A phenylalanine on one of the target's helices sits at the heart of this site, with a second phenylalanine beside it and a proline and a methionine extending the nonpolar surface nearby. The target is a DUF1845 domain-containing protein from Ruminobacter, and its partner is a minibinder of 66 residues.

Target sequence: MTDERNDNDVKEITELSAHELPESEDGGISVTREAVISAKGKNRGSYSGGPVRGGLRQYYELVLLSAEASNIAGRMLSGTMWSIHRLSVLLFFRQDSLSENEFVSVRDGLYRITHTSREFYAELCSVRKKIADRRLDSLLENVSLSSGFRRRMAVKSPMEKEFLVCLTNFDRLIVLYEFFWVNNLYNAFSCRSRIKKLKNKMTDVCAQILAIRHRLDRSGE

Starting binder: SSKEFRIQFFVFQTELFLGFAKEGPSPSFEFWLNFALQSLKKYPIEDVMAHVDNEDVREVVIKELG

A model of the two together, with the target as the first chain:
């Protein structure tokens, strides 16, 4: 009878970790985004060798359950994802085109994605442990989560996946803090304060990436 | 120090990929990993190892650069 406890959350977490497995490069060194094939589905091409022609891509099923994460995604997701891809390409393949200050700026922006993702995950684990220790699992089991924002995201680089994981962790934290408030486990001020802090951290990651890309675009003109 | 920044970045990318590999196969990311390791081959292995404190990364660097 416990098989249905938190199944939606567990399934969604598992689904968010799953990957499409496109072809590995083997026949030569490509230094452009063409080395990351943009195509639907794994193994559309019959090759096992170099980059798969015809645009094979890895996909990430992004599911956001909170209004806060959905709002951030609606405003910033596409621009941030594009910028992360471009910055990754620059650091991997065109780093000689960057001044030392530009290189450090891009590197720090990408580092912040990972740092923030790990902070959110650690807090998420801590909050879930508190739920388990207080034996509140049955209350969480009774919460019905409606689908909110759902989008299949093309992922071309590891840093893009890291960002989507970060956003997912943020979303799940918001949901859990709202769960605490609805069940009178935190007062409204405490809940609102922690949600605001999380929102600021998430938007700061996006804003920093966008600002770095804007500055580099101006330099390249 | 420009050398140090580049080594740190590619070590970081190697660590990131290996973390994702624990979640399941990521052949699309293997291209990025292979390029990161080839980029590290430009440097003496002792300089690279000075920035490695993750055992999975250490093993891969020794295998590829050693």

The binder's first helix lays Phe9, Phe10 and Gln13 against that central residue, target Phe92, and its second helix adds Trp32 and Phe35. All structures and effects on binding described here are computed, and none has been tested experimentally.

## Step 1: Phe12Asp and Thr14Val

Once Phe12Asp and Thr14Val are made, the binder is predicted to grip the target more loosely than the starting design does. Binder Phe12 lies against target Tyr111, Thr114 and Met159, while Thr14 has no consistent partner. The variant cannot be placed reliably. Losing the ring is the likelier cause, but the substitutions come together, and both are dropped.

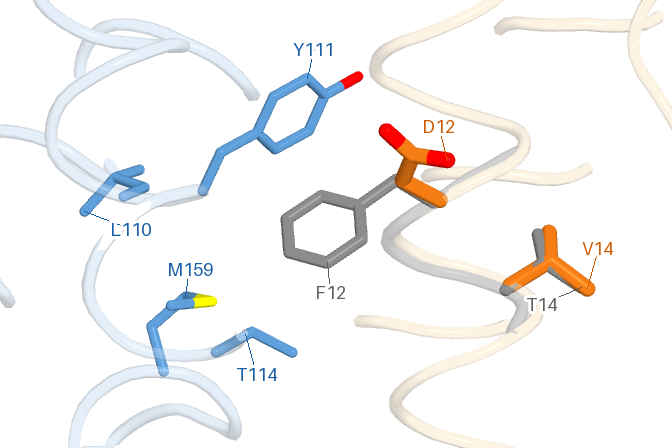
Phe12Asp and Thr14Val laid onto the earlier pose, with old side chains gray, new ones orange, and target Leu110, Tyr111, Thr114 and Met159 blue. Only one of the repeated predictions is pictured each time, with dashes for its possible hydrogen bonds; only those that persist from model to model count as bonds in the text.

## Step 2: Ser28Val

Introducing Ser28Val increases the predicted affinity. The serine, early in the second helix, only grazes target Gln58, whereas valine rests against target Leu56, Arg57 and Lys156. Its methyl groups probably suit the leucine and the aliphatic stems of the two basic residues. Val28 is carried forward.

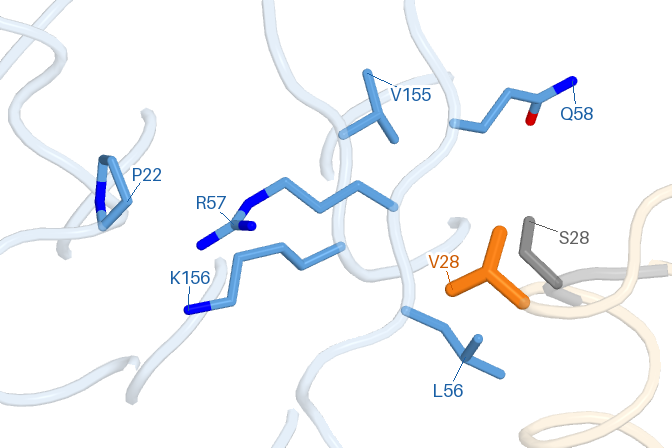
Ser28Val with target Leu56, Arg57, Gln58 and Lys156.

## Step 3: Ser39Asn

For modeled binding, Ser39Asn is very harmful in this design. Binder Ser39, farther along the second helix, just brushes target Gln95. With asparagine there, no dependable arrangement of the complex emerges, so the contacts cannot explain the loss. The serine stays.

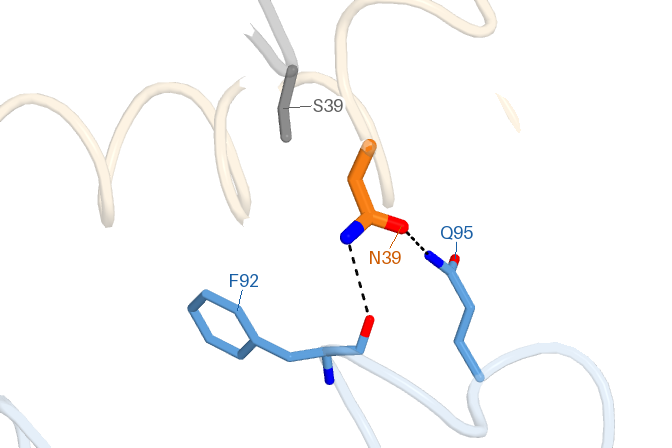
Ser39Asn beside target Phe92 and Gln95.

## Step 4: Val28Tyr

Applied to the best design so far, Val28Tyr is predicted to be strongly detrimental. Valine fits against target Leu56, Arg57 and Lys156, but the tyrosine variant has no well-defined position on the target. These loops may accommodate a compact side chain and lack room for a phenol ring. Valine is retained.

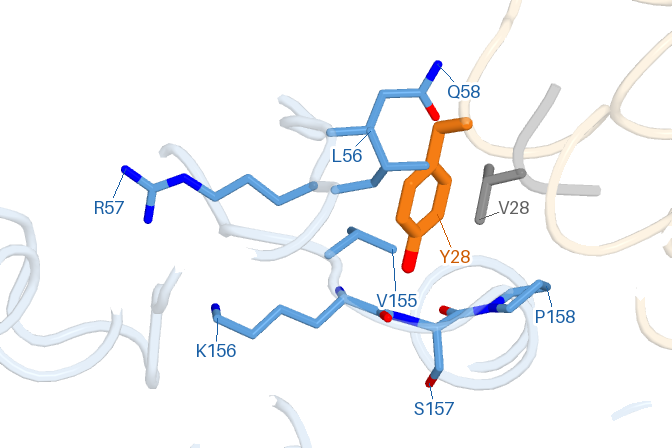
Val28Tyr among target Leu56, Arg57, Gln58 and Lys156.

## Step 5: Glu23Asp and Val28Tyr

With Glu23Asp and Val28Tyr present, computed binding appears greatly diminished. Binder Glu23 forms a salt bridge with target Lys161, which the shorter aspartate might struggle to reach. The docking is again uncertain, however, and Tyr28 alone is already costly, so the aspartate's share is unknown. Neither is kept.

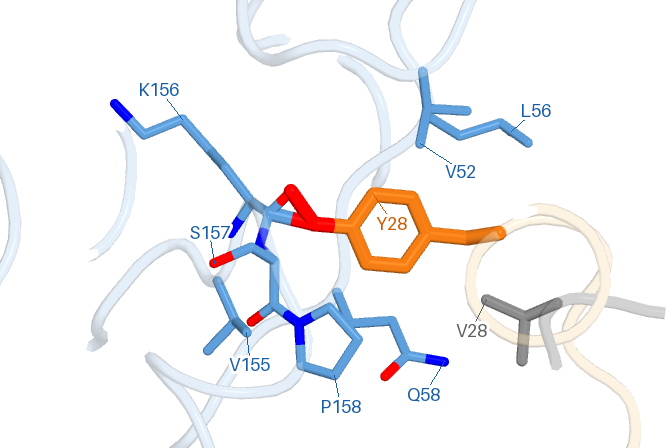
Val28Tyr with target Val52, Leu56, Gln58 and Lys156.

## Step 6: Phe17Thr

Once Phe17Thr is made, the binder is expected to hold the target more tightly than the best design so far. Both side chains touch target Pro158 from the first helix. The gains lie elsewhere: binder Phe31 now meets target Val52 and Leu56, and binder Trp32 also reaches Val52. Removing a bulky ring may let the second helix settle more comfortably. Thr17 is carried forward.

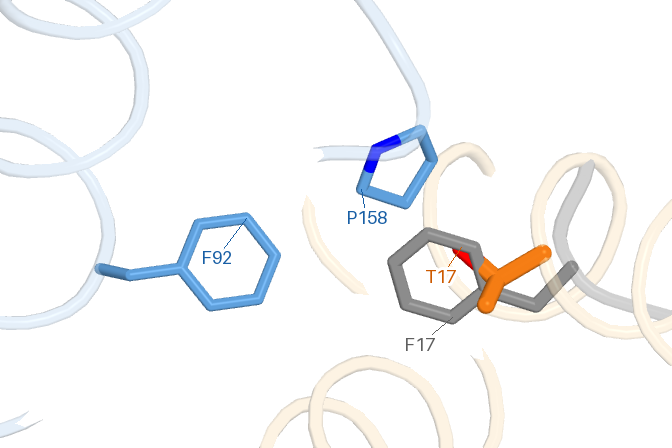
Phe17Thr near target Phe92 and Pro158.

## Step 7: Gln13Val

Introducing Gln13Val sharply decreases the predicted affinity. The glutamine stretches across target Phe92 and Met159, while valine manages only a glancing contact with target Pro158. The hydrogen bond from binder Ser2 to target Glu100 also disappears. A short, branched side chain seems poorly shaped for this central space, and Gln13 stays.

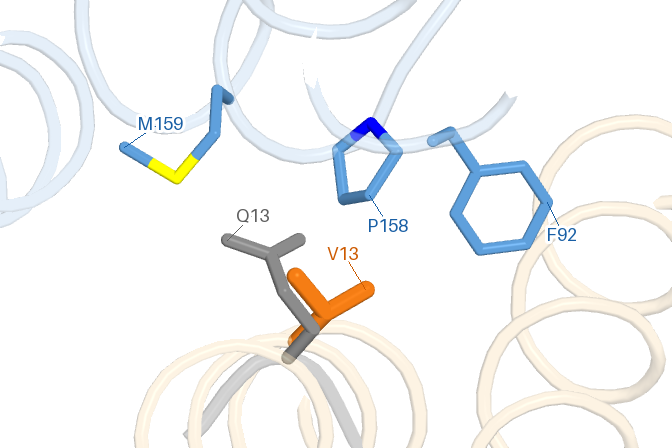
Gln13Val with target Phe92, Pro158 and Met159.

## Step 8: Ser39Asn

For predicted binding, Ser39Asn is beneficial in the design that carries Thr17. Here the serine has no stable contact, whereas the asparagine amide hydrogen bonds to the backbone of target Phe92 and to target Gln95. That apparently outweighs the lost contact between binder Phe5 and target Phe103, and Asn39 is kept. Only Phe17Thr distinguishes this variant from the one in step 3, so a residue on one helix can reverse the computed effect of a substitution on the other.

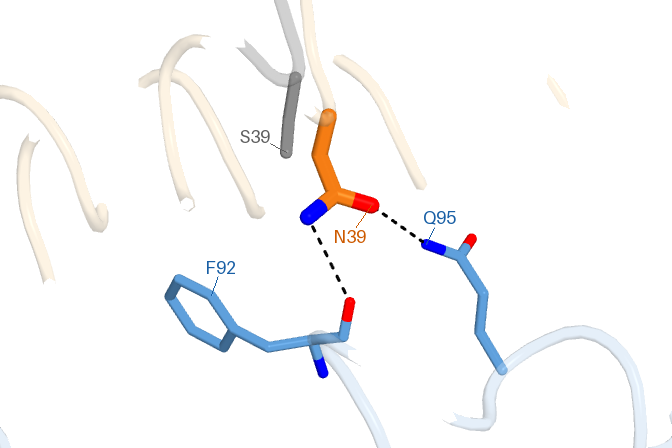
Ser39Asn with target Phe92 and Gln95.

## Step 9: Phe12Asp

Applied on its own, Phe12Asp is predicted to be highly detrimental. The ring covers target Tyr111, Thr114 and Met159, and without it no trustworthy binding mode is found. This version of the binder seems to depend on that packing, which a small charged group would replace poorly. Phe12 remains.

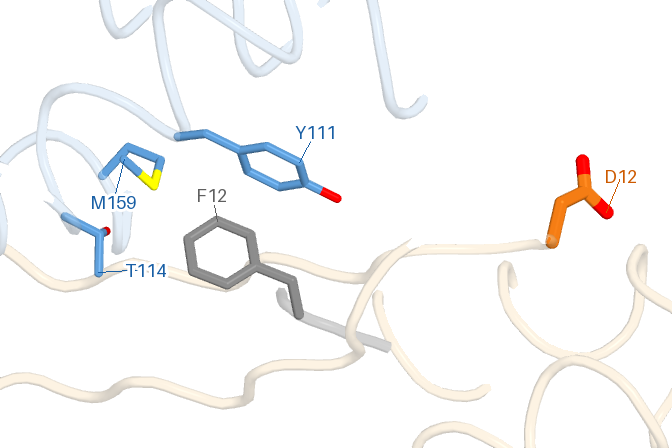
Phe12Asp laid onto the earlier pose, with target Tyr111, Thr114 and Met159.

## Step 10: Gln13Ile

In the presence of Gln13Ile, modeled binding appears much weaker. Isoleucine still reaches target Phe92 and Met159, but the binder shifts: its Trp32 leaves target Val89, and its Asn39 loses the bond to the Phe92 backbone. Like valine, isoleucine branches close to the main chain, which suggests that glutamine's slender shape matters more than added hydrophobicity. Gln13 is retained.

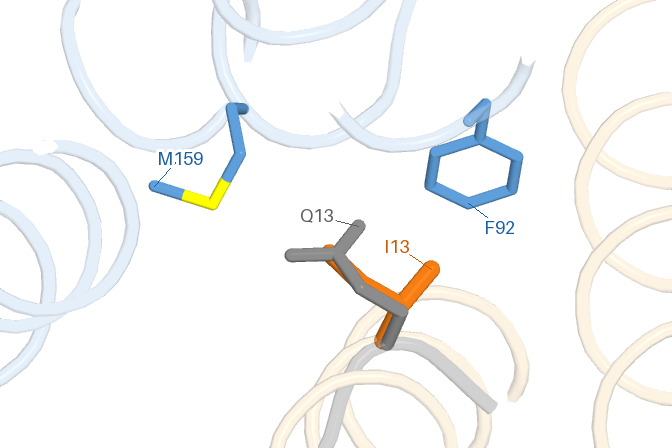
Gln13Ile beside target Phe92 and Met159.

## Step 11: Phe20Leu

With Phe20Leu made, the predicted grip is far looser than that of the best design so far. Binder Phe20 spans target Pro158, Lys161 and Glu162, and leucine misses the glutamate. Back along the first helix, Gln8 loses its hydrogen bond to target Arg107, and Phe12 parts from target Met159. The broad ring may help seat the whole helix, and it stays.

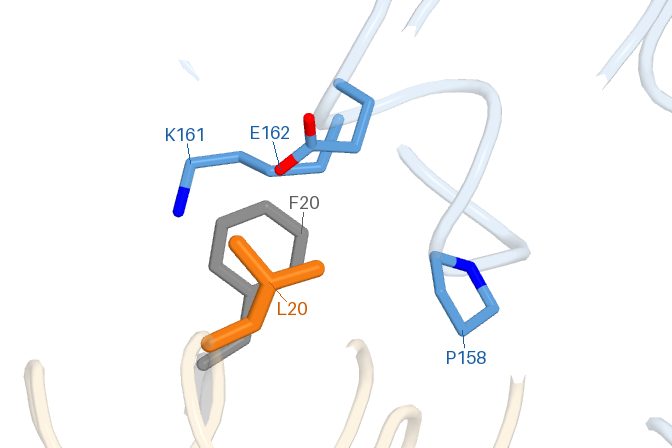
Phe20Leu with target Pro158, Lys161 and Glu162.

## Step 12: Arg6Thr

Introducing Arg6Thr greatly lowers the computed affinity. Near the start of the first helix, arginine hydrogen bonds to target Gln95 and lies along target Phe103. Threonine scarcely reaches either, the binder moves, and its Phe10 loses touch with Gln95. Reach is probably what is missing, so this position appears to need a long side chain. Arg6 is kept.

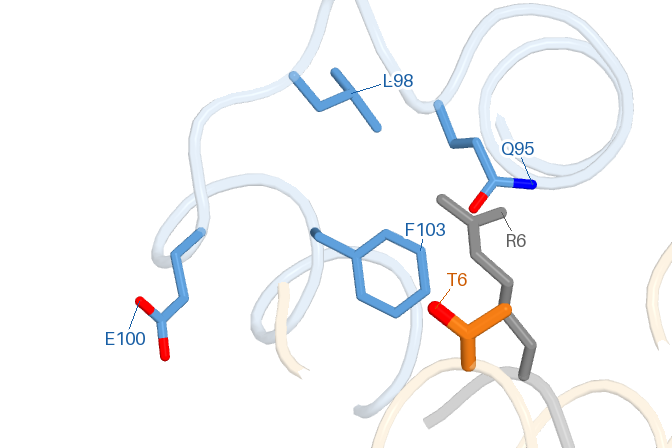
Arg6Thr among target Gln95, Leu98, Glu100 and Phe103.

## Step 13: Phe9Met and Phe12Asp

For modeled binding, Phe9Met with Phe12Asp is very harmful. Binder Phe9 nests among target Leu91, Phe92, Phe103, Arg107 and Leu110, with a backbone hydrogen bond to target Tyr111, and binder Phe12 covers the adjoining patch. The variant has no convincing placement. Since Phe12Asp alone does comparable damage, the methionine cannot be judged. Both are discarded.

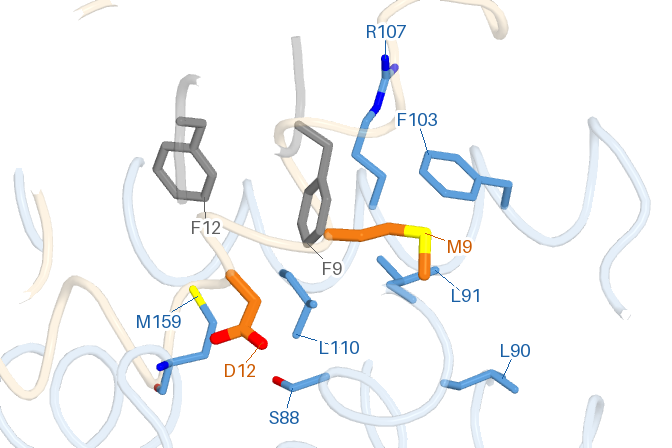
Phe9Met and Phe12Asp laid onto the earlier pose, with target Leu91, Phe103, Arg107, Leu110 and Met159.

## Step 14: Ala21Leu and Phe35Ala

Applied together, Ala21Leu and Phe35Ala are predicted to benefit binding. Binder position 21 has no lasting target contact with either side chain. Ala35 still meets target Phe92 and Phe93, and binder Phe29 gains a contact with target Ser157. Alanine may ease crowding against the two rings, or leucine may stabilize the binder itself, but their effects are not separated. Both are carried forward.

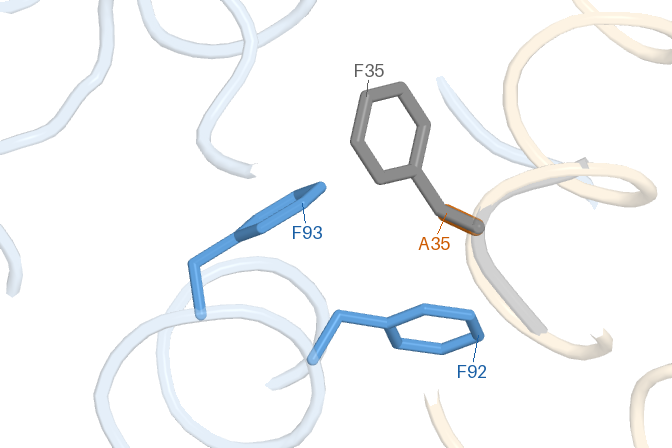
Phe35Ala with target Phe92 and Phe93, the old binder laid onto the new pose.

## Step 15: Ala35Val

In the presence of Ala35Val, predicted binding appears essentially unaffected. Valine touches the same target rings, Phe92 and Phe93, although the binder shifts and its Ala36 comes away from Phe92. The extra bulk seems to be tolerated without adding anything, and Ala35 stays.

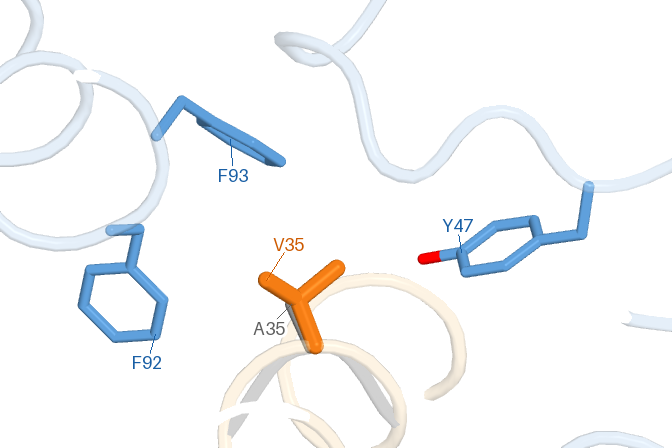
Ala35Val with target Tyr47, Phe92 and Phe93, the old binder laid onto the new pose.

## Step 16: Leu16Arg

Once Leu16Arg is made, the binder is expected to grip about as tightly as the best design so far. Leucine leans on target Pro158 and Glu162. Arginine instead forms a salt bridge with Glu162, but brings its positive charge close to target Arg118. Repulsion and lost packing plausibly cancel the attraction. Leu16 remains.

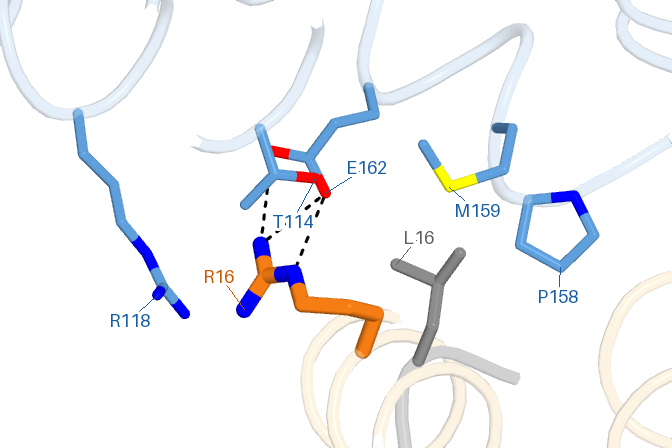
Leu16Arg among target Arg118, Pro158, Met159 and Glu162.

## Step 17: Arg6Lys and Phe10Tyr

Introducing Arg6Lys and Phe10Tyr leaves the predicted affinity about unchanged. Lysine preserves the contact with target Phe103 but gives up the hydrogen bond to target Gln95. Tyrosine trades packing against target Phe92 and Gln95 for contact with Phe103 and a hydrogen bond to the backbone of target Leu91. Gains and losses may balance, and neither substitution is adopted.

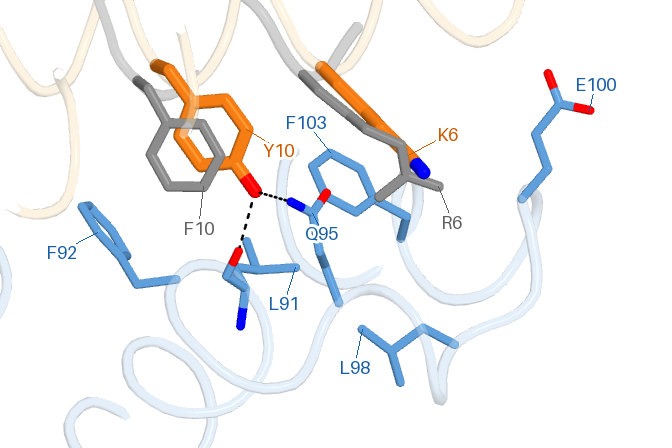
Arg6Lys and Phe10Tyr with target Leu91, Phe92, Gln95 and Phe103.

## Step 18: Phe12Asp and Phe31Tyr

For computed binding, Phe12Asp with Phe31Tyr is largely inconsequential. Aspartate loses target Thr114 and Met159, but touches and hydrogen bonds to target Tyr111, against which binder Phe9 now also rests. Binder Tyr31 meets target Phe93 as the phenylalanine does. The contacts around Tyr111 may compensate for the missing ring, though they do not explain why this is possible here and not in step 9. Tyr31 or the substitutions from step 14 could be responsible. The pair is not kept.

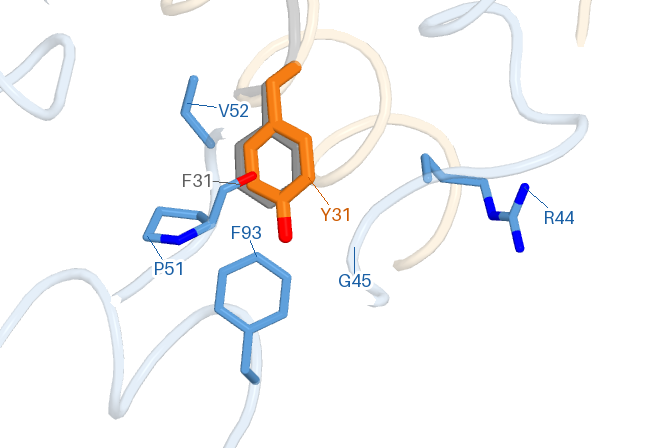
Phe31Tyr with target Arg44, Pro51, Val52 and Phe93, the old binder laid onto the new pose.

## The best design and what the target favors

The best design overall comes from step 14 and carries Phe17Thr, Ala21Leu, Ser28Val, Phe35Ala and Ser39Asn. It is predicted to bind far better than the starting design, and its interface is modeled with confidence.

Final binder: SSKEFRIQFFVFQTELTLGFLKEGPSPVFEFWLNAALQNLKKYPIEDVMAHVDNEDVREVVIKELG

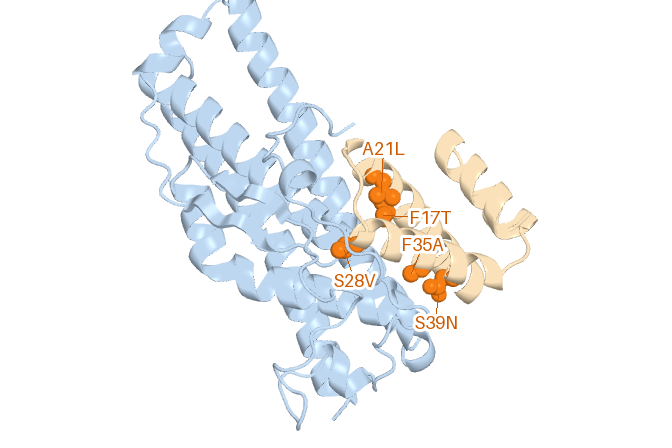
The whole final complex, with the target pale blue, the binder pale orange, and side chains that differ from the start shown as orange spheres.

The predictions favor a largely aromatic face around target Phe92 and Pro158. On the binder's first helix, Phe9 fills the space between target Leu91, Phe103 and Leu110, Phe12 covers target Tyr111 and Met159, and Phe20 spans target Pro158, Lys161 and Glu162. On the second, Phe29 and Trp32 lie along the target loop from Val155 to Ser157, with Trp32 also reaching target Phe92 and Phe93. The case for Phe9, Phe29 and Trp32 rests on their contacts, as does that for the salt bridge from binder Glu23 to target Lys161.

Around these rings, the models prefer side chains of the proper size: a long basic residue at binder position 6, glutamine at 13, threonine over phenylalanine at 17, a compact valine at 28, and alanine or valine at 35, in the company of Leu21. With Thr17 in place, they also favor asparagine at 39 for its hydrogen bonds to target Phe92 and Gln95.

They disfavor threonine at binder position 6, beta-branched residues at 13, leucine at 20 and tyrosine at 28, and find no advantage in arginine at 16, next to target Arg118. Aspartate at 12 is usually costly and at best tolerated. As binder positions 12 and 39 both show, the predicted worth of a side chain depends on the rest of the design.